Mutating a helical minibinder against a Gcp-like protein

The target is a Gcp-like domain-containing protein from Candidatus Berkelbacteria: MKEKSASNLNLFLNTADDKSIIRIFSDSKILAEKKIQSKSELSEKLLVEIERLLKSKKLIFFDLSSVSVFVGPGSYTGLRIGVTVANFLAWSLGIPLFSADKKGKIISGIKKFVLPKYLHKPKITKSKK

The starting binder has 63 residues: NDEEEKLKEFRKFVAYQIEWLISGVEEEADDDEEDEEELEELKKKARKLARLMYRIFRKLLKQ

Predicted complex (target, then binder):
Amino acid sequence: MKEKSASNLNLFLNTADDKSIIRIFSDSKILAEKKIQSKSELSEKLLVEIERLLKSKKLIFFDLSSVSVFVGPGSYTGLRIGVTVANFLAWSLGIPLFSADKKGKIISGIKKFVLPKYLHKPKITKSKK
Amino acid sequence: NDEEEKLKEFRKFVAYQIEWLISGVEEEADDDEEDEEELEELKKKARKLARLMYRIFRKLLKQ
Repeated sequence: MKEKSASNLNLFLNTADDKSIIRIFSDSKILAEKKIQSKSELSEKLLVEIERLLKSKKLIFFDLSSVSVFVGPGSYTGLRIGVTVANFLAWSLGIPLFSADKKGKIISGIKKFVLPKYLHKPKITKSKK
Repeated sequence: NDEEEKLKEFRKFVAYQIEWLISGVEEEADDDEEDEEELEELKKKARKLARLMYRIFRKLLKQ
């Protein structure tokens, strides 16, 4: 019997693909989920949509117990935006941050900040020199 | 006081994160015209993201 949907809430972010995933897990079950387009609007939409998703379940940021984020592989600016938002929420709320696979299964804890994992080494950008 | 100190720490945190976000793309922006346009758009989005994070952080502090 589940009487406290907010007792162990994890916010999961995956911004690696064309559509970004915001997912809220309650005790490892999906409580809520939203997919948003990640192209040029991700930086403007992600935090707003996270807050909206929480509100739709009558939750606030302070109800979160942890944040998790898919860190790649991938070299997309989307990954960097998602990691930045995850770092910010975990830091500002004082809650743990985890890395997770692309479906949200937690892989490991993060001691400081999460950095994205590139599919390949970043391209060297100084070709004109 | 405490809230002002937390806001100063927030500004340092966000500045670091935004710089990191932008610098990674600059390394990938190989002076290709298409990459340069995307970098400039990302810089604009990063500033908007920083402002949004600031608004949310202030709300969290006032709770």

The site is mostly helical, with a hydrophobic surface (target L47, F61, F88 and W91) alongside polar side chains (target E44, E51, R80 and N87). The binder lays two helices across it. All structures and outcomes here are computational predictions, untested by experiment.

Each mutant is made from the best design so far, the template, and compared with it. Residues belong to the binder unless marked as the target's.

1. What does Y to E at position 16 do? Result: The mutant is a better predicted binder and becomes the template. Neither side chain at this helix 1 position touches the target steadily, so contacts do not explain the gain.

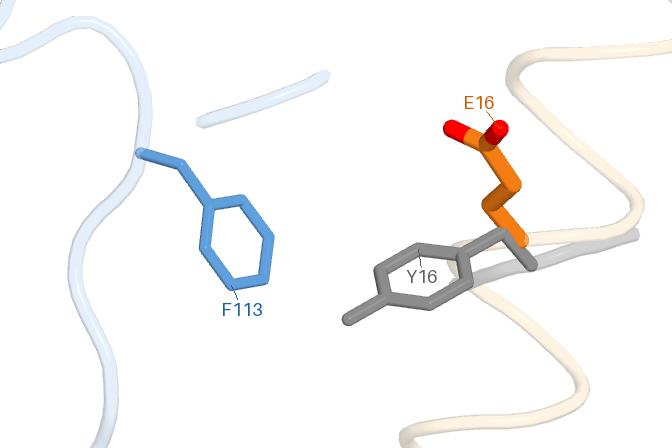
Y to E at position 16 near target F113, with the old side chain gray, the new one orange and target residues blue. Only one of the repeated predictions is pictured each time, with dashes for its possible hydrogen bonds; the description keeps to bonds found in a majority of the models.

2. What follows from E to G at position 16, E to A at 28 and D to A at 35? Result: Predicted affinity is about the same, and the template stays. Position 16 still has no steady partner. Faint contacts of E28 and D35 with target T125 and I124 disappear, as does M53's contact with target T84, at no evident net cost.

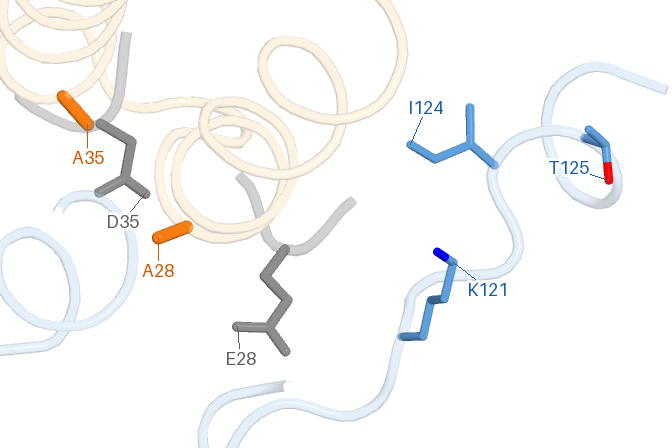
E to A at position 28 and D to A at 35, with target K121, I124 and T125.

3. How do E to W at position 28 and F to V at 57 fare? Result: They are predicted to destabilize the complex greatly and are dropped. W28 reaches target Y76 and P122, but where F57 on helix 2 covers target F88, W91 and S92, valine keeps only the first. The binder shifts, and L60 leaves target F61. Lost aromatic packing is a plausible cause, though neither mutation is tested alone.

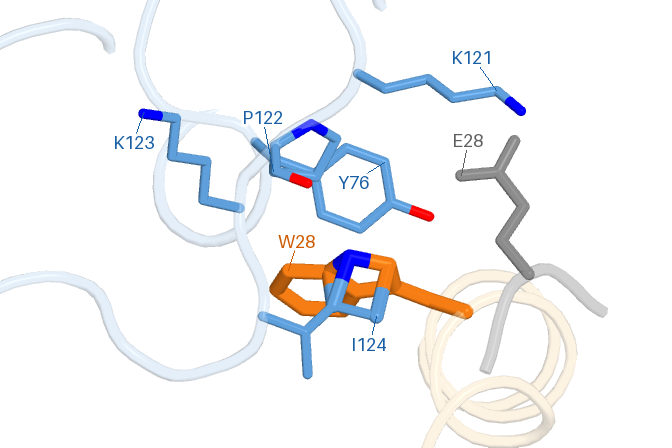
E to W at position 28, with target Y76 and P122.

4. What if E to W at position 28 is paired with F to D at 13? Result: The mutant comes out far behind in the prediction and is discarded. It has no reliable placement on the target. F13 on helix 1 lies against target N87, F88 and W91, where a charge would probably be costly to bury. However, W28 appears in both this mutant and the previous one and may share the blame.

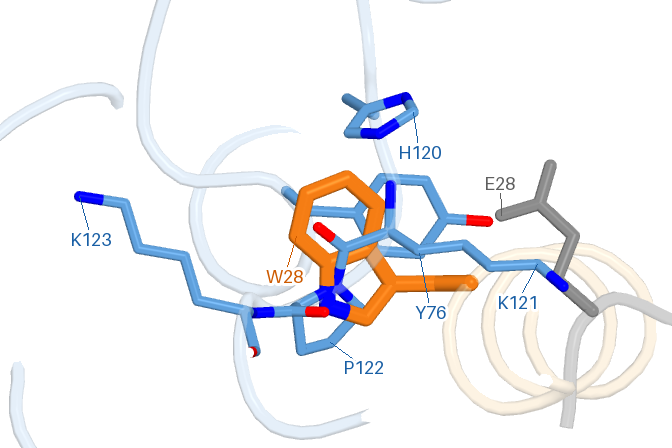
E to W at position 28, overlaid on the template's pose, with target Y76 and P122.

5. Does K to A at position 6 matter? Result: It is predicted to be tolerated, leaving the template unchanged. Neither residue has a steady target contact, and a new one between I56 and target L47 brings no clear benefit.

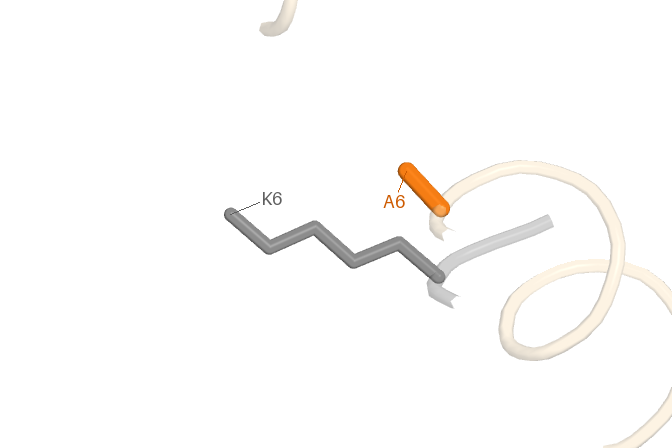
K to A at position 6, with no target residue near enough to draw.

6. What about K to A at position 6 with D to L at 2 and L to V at 52? Result: The trio is predicted to stabilize the complex, and all three enter the template. Positions 2 and 6 make no steady contact. On helix 2, V52 keeps target E44 and L47 but releases target V48, while M53 and I56 both gain target L47. The smaller side chain may let its neighbours settle closer, but its effect is not isolated.

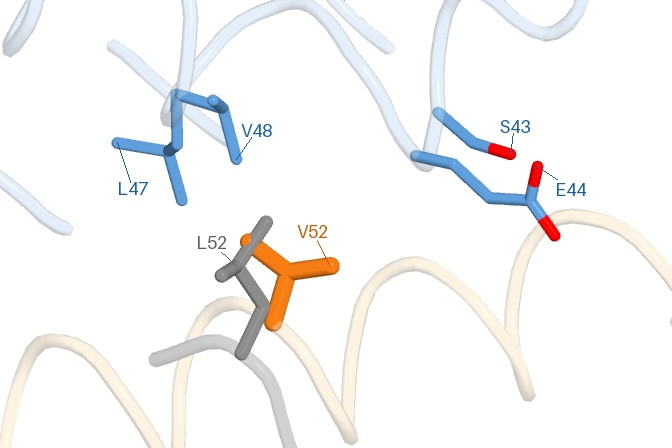
L to V at position 52, with target E44, L47 and V48.

7. How does the binder take F to L at position 13 and E to W at 27? Result: Predicted affinity is lower, so neither is kept. L13 retains target F88 and W91 but loses target N87, while W27 adds a contact with target Y76. Position 13 may need the broad ring to fill its space, although W27 could also contribute.

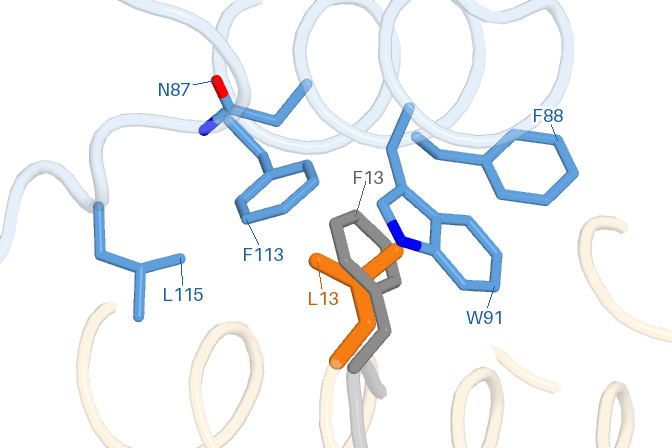
F to L at position 13, with target N87, F88 and W91.

8. What comes of F to W at position 10 and L to F at 60? Result: This is a poorer predicted binder, and the template stands. W10 meets target F88 and W91 as F10 does. F60 adds target L89 and S92 to leucine's partners, target F61, F62 and L93, but I56 loses target L47. The extra bulk may crowd an already filled patch.

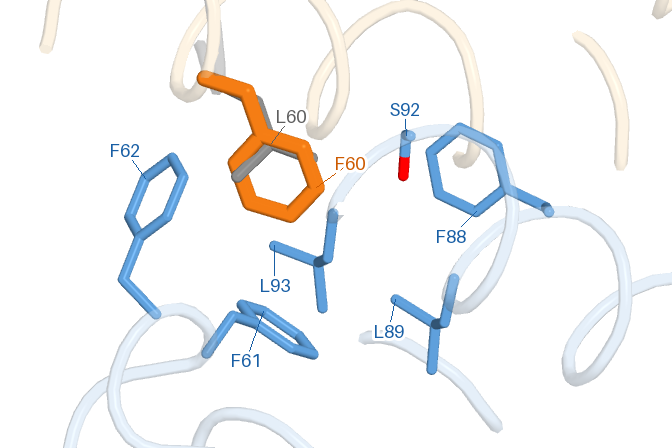
L to F at position 60, with target F61, F62, L89, S92 and L93.

9. What is the effect of E to A at position 9? Result: The mutant comes out level in the prediction and is not adopted. Alanine rests against target W91, which glutamate only grazes, but this small contact seems to add little.

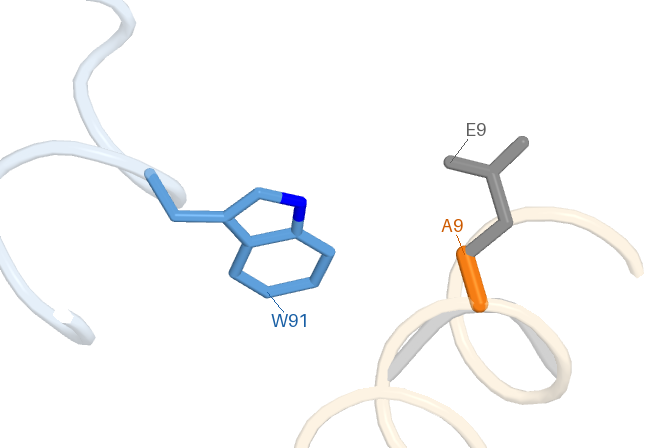
E to A at position 9, with target W91.

10. How does L to Q at position 49 fare? Result: It is predicted to be damaging, and leucine stays. On helix 2, L49 touches target S43, T84 and V85. Glutamine loses the last of these and hydrogen-bonds to the backbone of target I81, while L21 gains a backbone hydrogen bond with target Y76. These bonds probably fail to repay the lost hydrophobic packing and the cost of burying an amide.

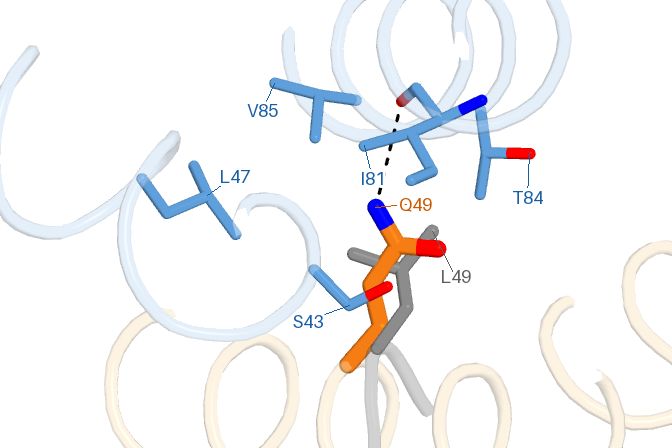
L to Q at position 49, with target S43, I81, T84 and V85.

11. Does E to M at position 26 make a difference? Result: Predicted affinity is essentially unchanged, and the template is retained. Neither residue engages the target steadily, so methionine apparently has nothing to grip.

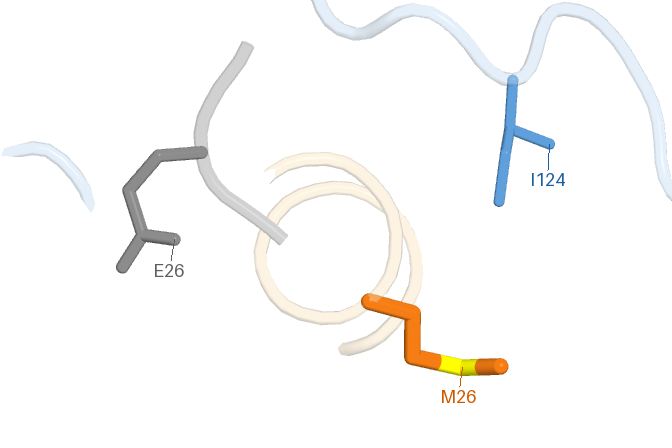
E to M at position 26 near target I124, with the old binder overlaid on the new pose.

12. What happens with F to I at position 57 and L to Y at 60? Result: The pair is predicted to be severely damaging and is rejected. The mutant cannot be placed with confidence, so its contacts are unknown. In the template, these positions cover target F88, W91, S92, F61, F62 and L93. Removing one ring, adding a bulky and more polar one, or both could spoil that fit.

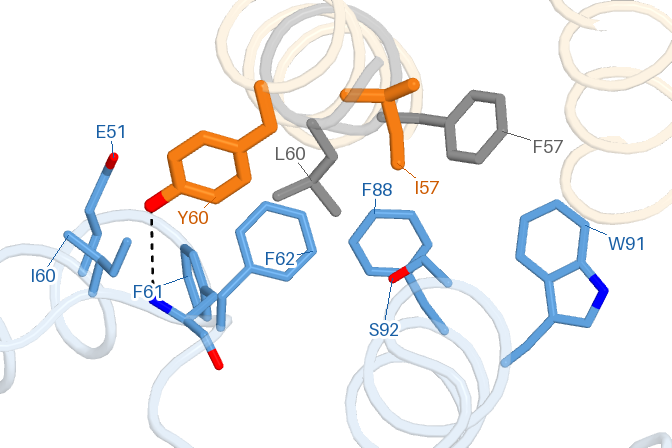
F to I at position 57 and L to Y at 60, with target F61, F62, F88 and W91.

13. What do W to G at position 20, E to S at 26 and M to I at 53 do together? Result: Predicted affinity is far lower, and none is carried forward. G20 keeps the backbone hydrogen bond to target R80 but loses tryptophan's packing against target R80, V83 and P116. I53 loses target T84, position 26 remains out of contact, and the binder moves. Replacing a large ring with helix-weakening glycine is a likely cause, though not isolated.

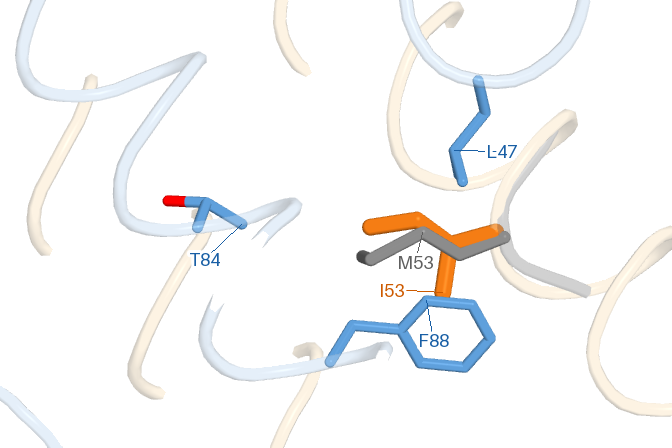
M to I at position 53, with target L47, T84 and F88.

14. What about V to A at position 25 with I to V at 56? Result: The pair is predicted to be tolerated, without displacing the template. V56 still reaches target L47, F61 and F88, suggesting that a slightly smaller hydrophobic residue suffices. Position 25 trades a glancing touch on target Y76 for a backbone hydrogen bond, while L21 stops packing against target R80.

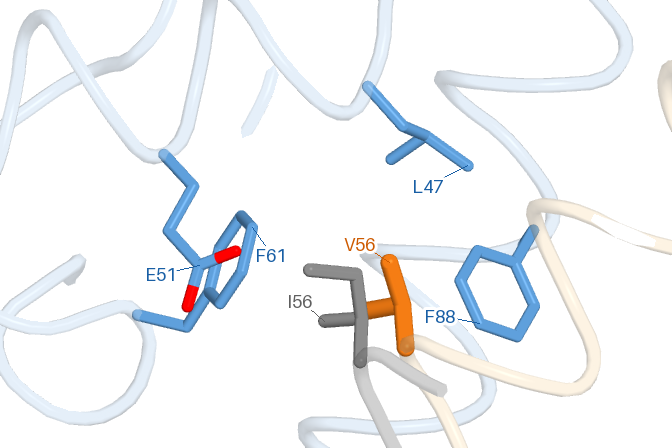
I to V at position 56, with target L47, F61 and F88.

15. How do L to D at position 21 and L to S at 42 affect the complex? Result: They are predicted to destabilize it and are dropped. D21 loses leucine's contacts with target R80 and I81, forming no steady salt bridge to the arginine. S42 leaves target T77 and only brushes target R80. The binder shifts and W20 loses target V83, so one or both leucines may help seat this end.

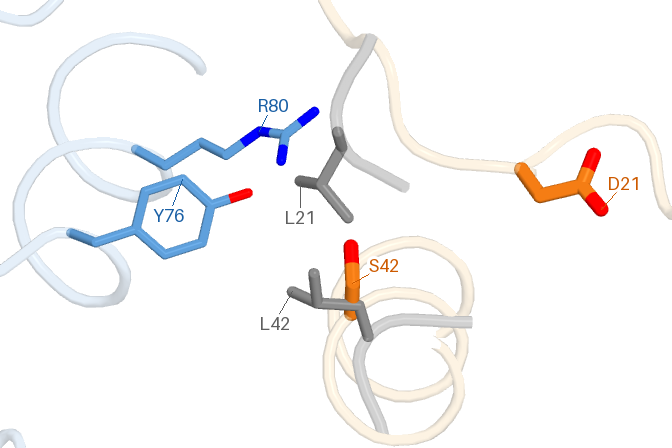
L to D at position 21 and L to S at 42 near target Y76 and R80, with the old binder overlaid on the new pose.

16. What does M to R at position 53 do? Result: The mutant is a far poorer predicted binder, so methionine stays. No dependable binding arrangement emerges. M53 sits among target L47, T84 and F88, a largely nonpolar setting that probably cannot accommodate arginine's charge and length.

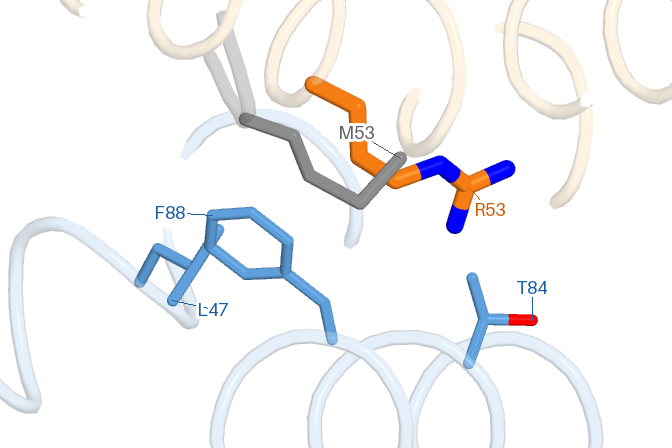
M to R at position 53, overlaid on the template's pose, with target L47, T84 and F88.

17. What follows from E to R at position 28 and D to A at 35? Result: The mutant comes out ahead in the prediction and becomes the template. Contacts do not explain this: E28 merely grazes target K123, neither new residue has a steady partner, L21 loses packing against target R80, and K59 approaches the like-charged target K55. Less negative charge might help, but mutant 2 also removes both acids without a gain.

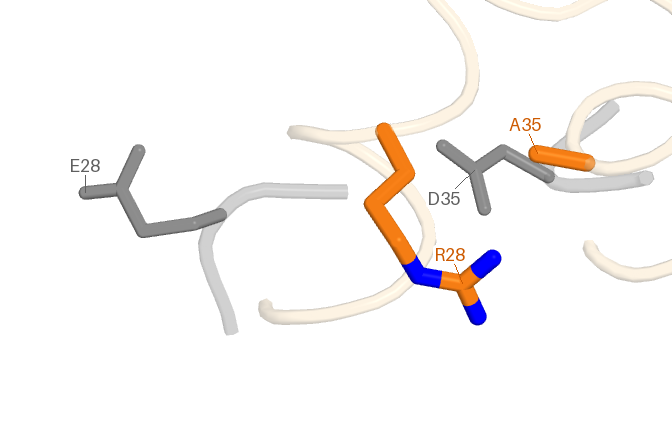
E to R at position 28 and D to A at 35, with the old binder overlaid on the new pose and no target residue near enough to draw.

18. How do V to A at position 14 and L to I at 21 fare? Result: The mutant comes out about even in the prediction, and the template stays. Position 14 has no steady contact either way. I21 exchanges a backbone hydrogen bond to target R80 for packing against target T84. As the binder shifts, Q17 hydrogen-bonds to that threonine and W20 gains target L115 and P116, with no apparent net benefit.

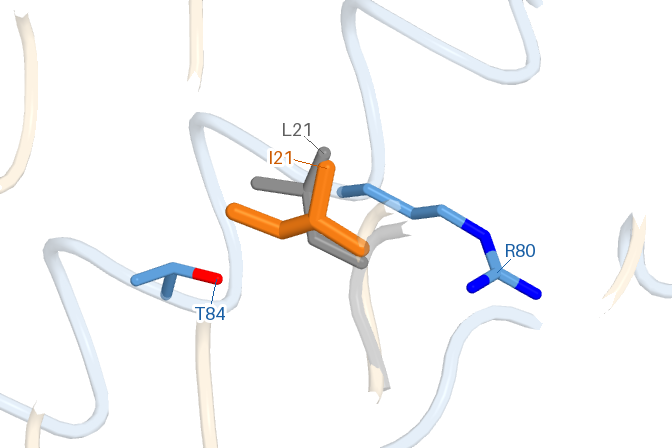
L to I at position 21 near target R80 and T84, with the old binder overlaid on the new pose.

The best design is mutant 17, a far better predicted binder than the start, carrying L2, A6, E16, R28, A35 and V52: NLEEEALKEFRKFVAEQIEWLISGVEERADDDEEAEEELEELKKKARKLARVMYRIFRKLLKQ

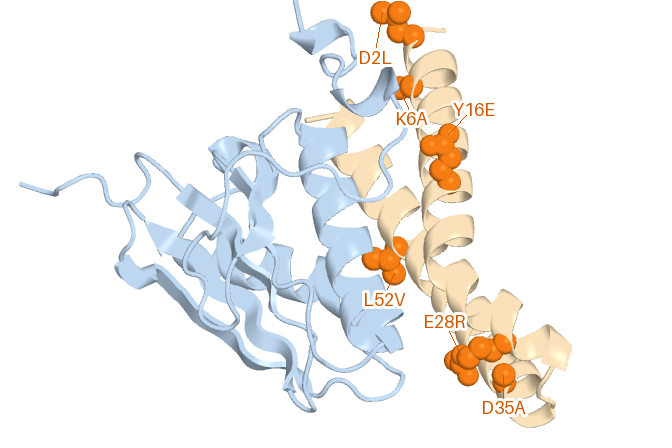
The final complex, with the target pale blue, the binder pale orange and side chains that differ from the start as orange spheres.

The predictions favor a closely fitted hydrophobic face: phenylalanines at positions 10, 13 and 57 around target F88 and W91, tryptophan at 20 against target R80 and V83, methionine at 53, and leucines at 49 and 60. Of these, only 49 and 53 are tested singly. Aliphatic residues suit 21, 42, 52 and 56, with valine enough at the last two. Q17 hydrogen-bonds to target N87, and K48 and K59 form salt bridges with target E44 and E51, though none of the three is varied.

The predictions disfavor polar or charged residues in the hydrophobic face, along with mutants that shrink the rings at 13, 20 or 57 or enlarge 10 and 60 together. They favor keeping that core and adjusting its edges and the exposed surface, where gains can arise without new direct contacts.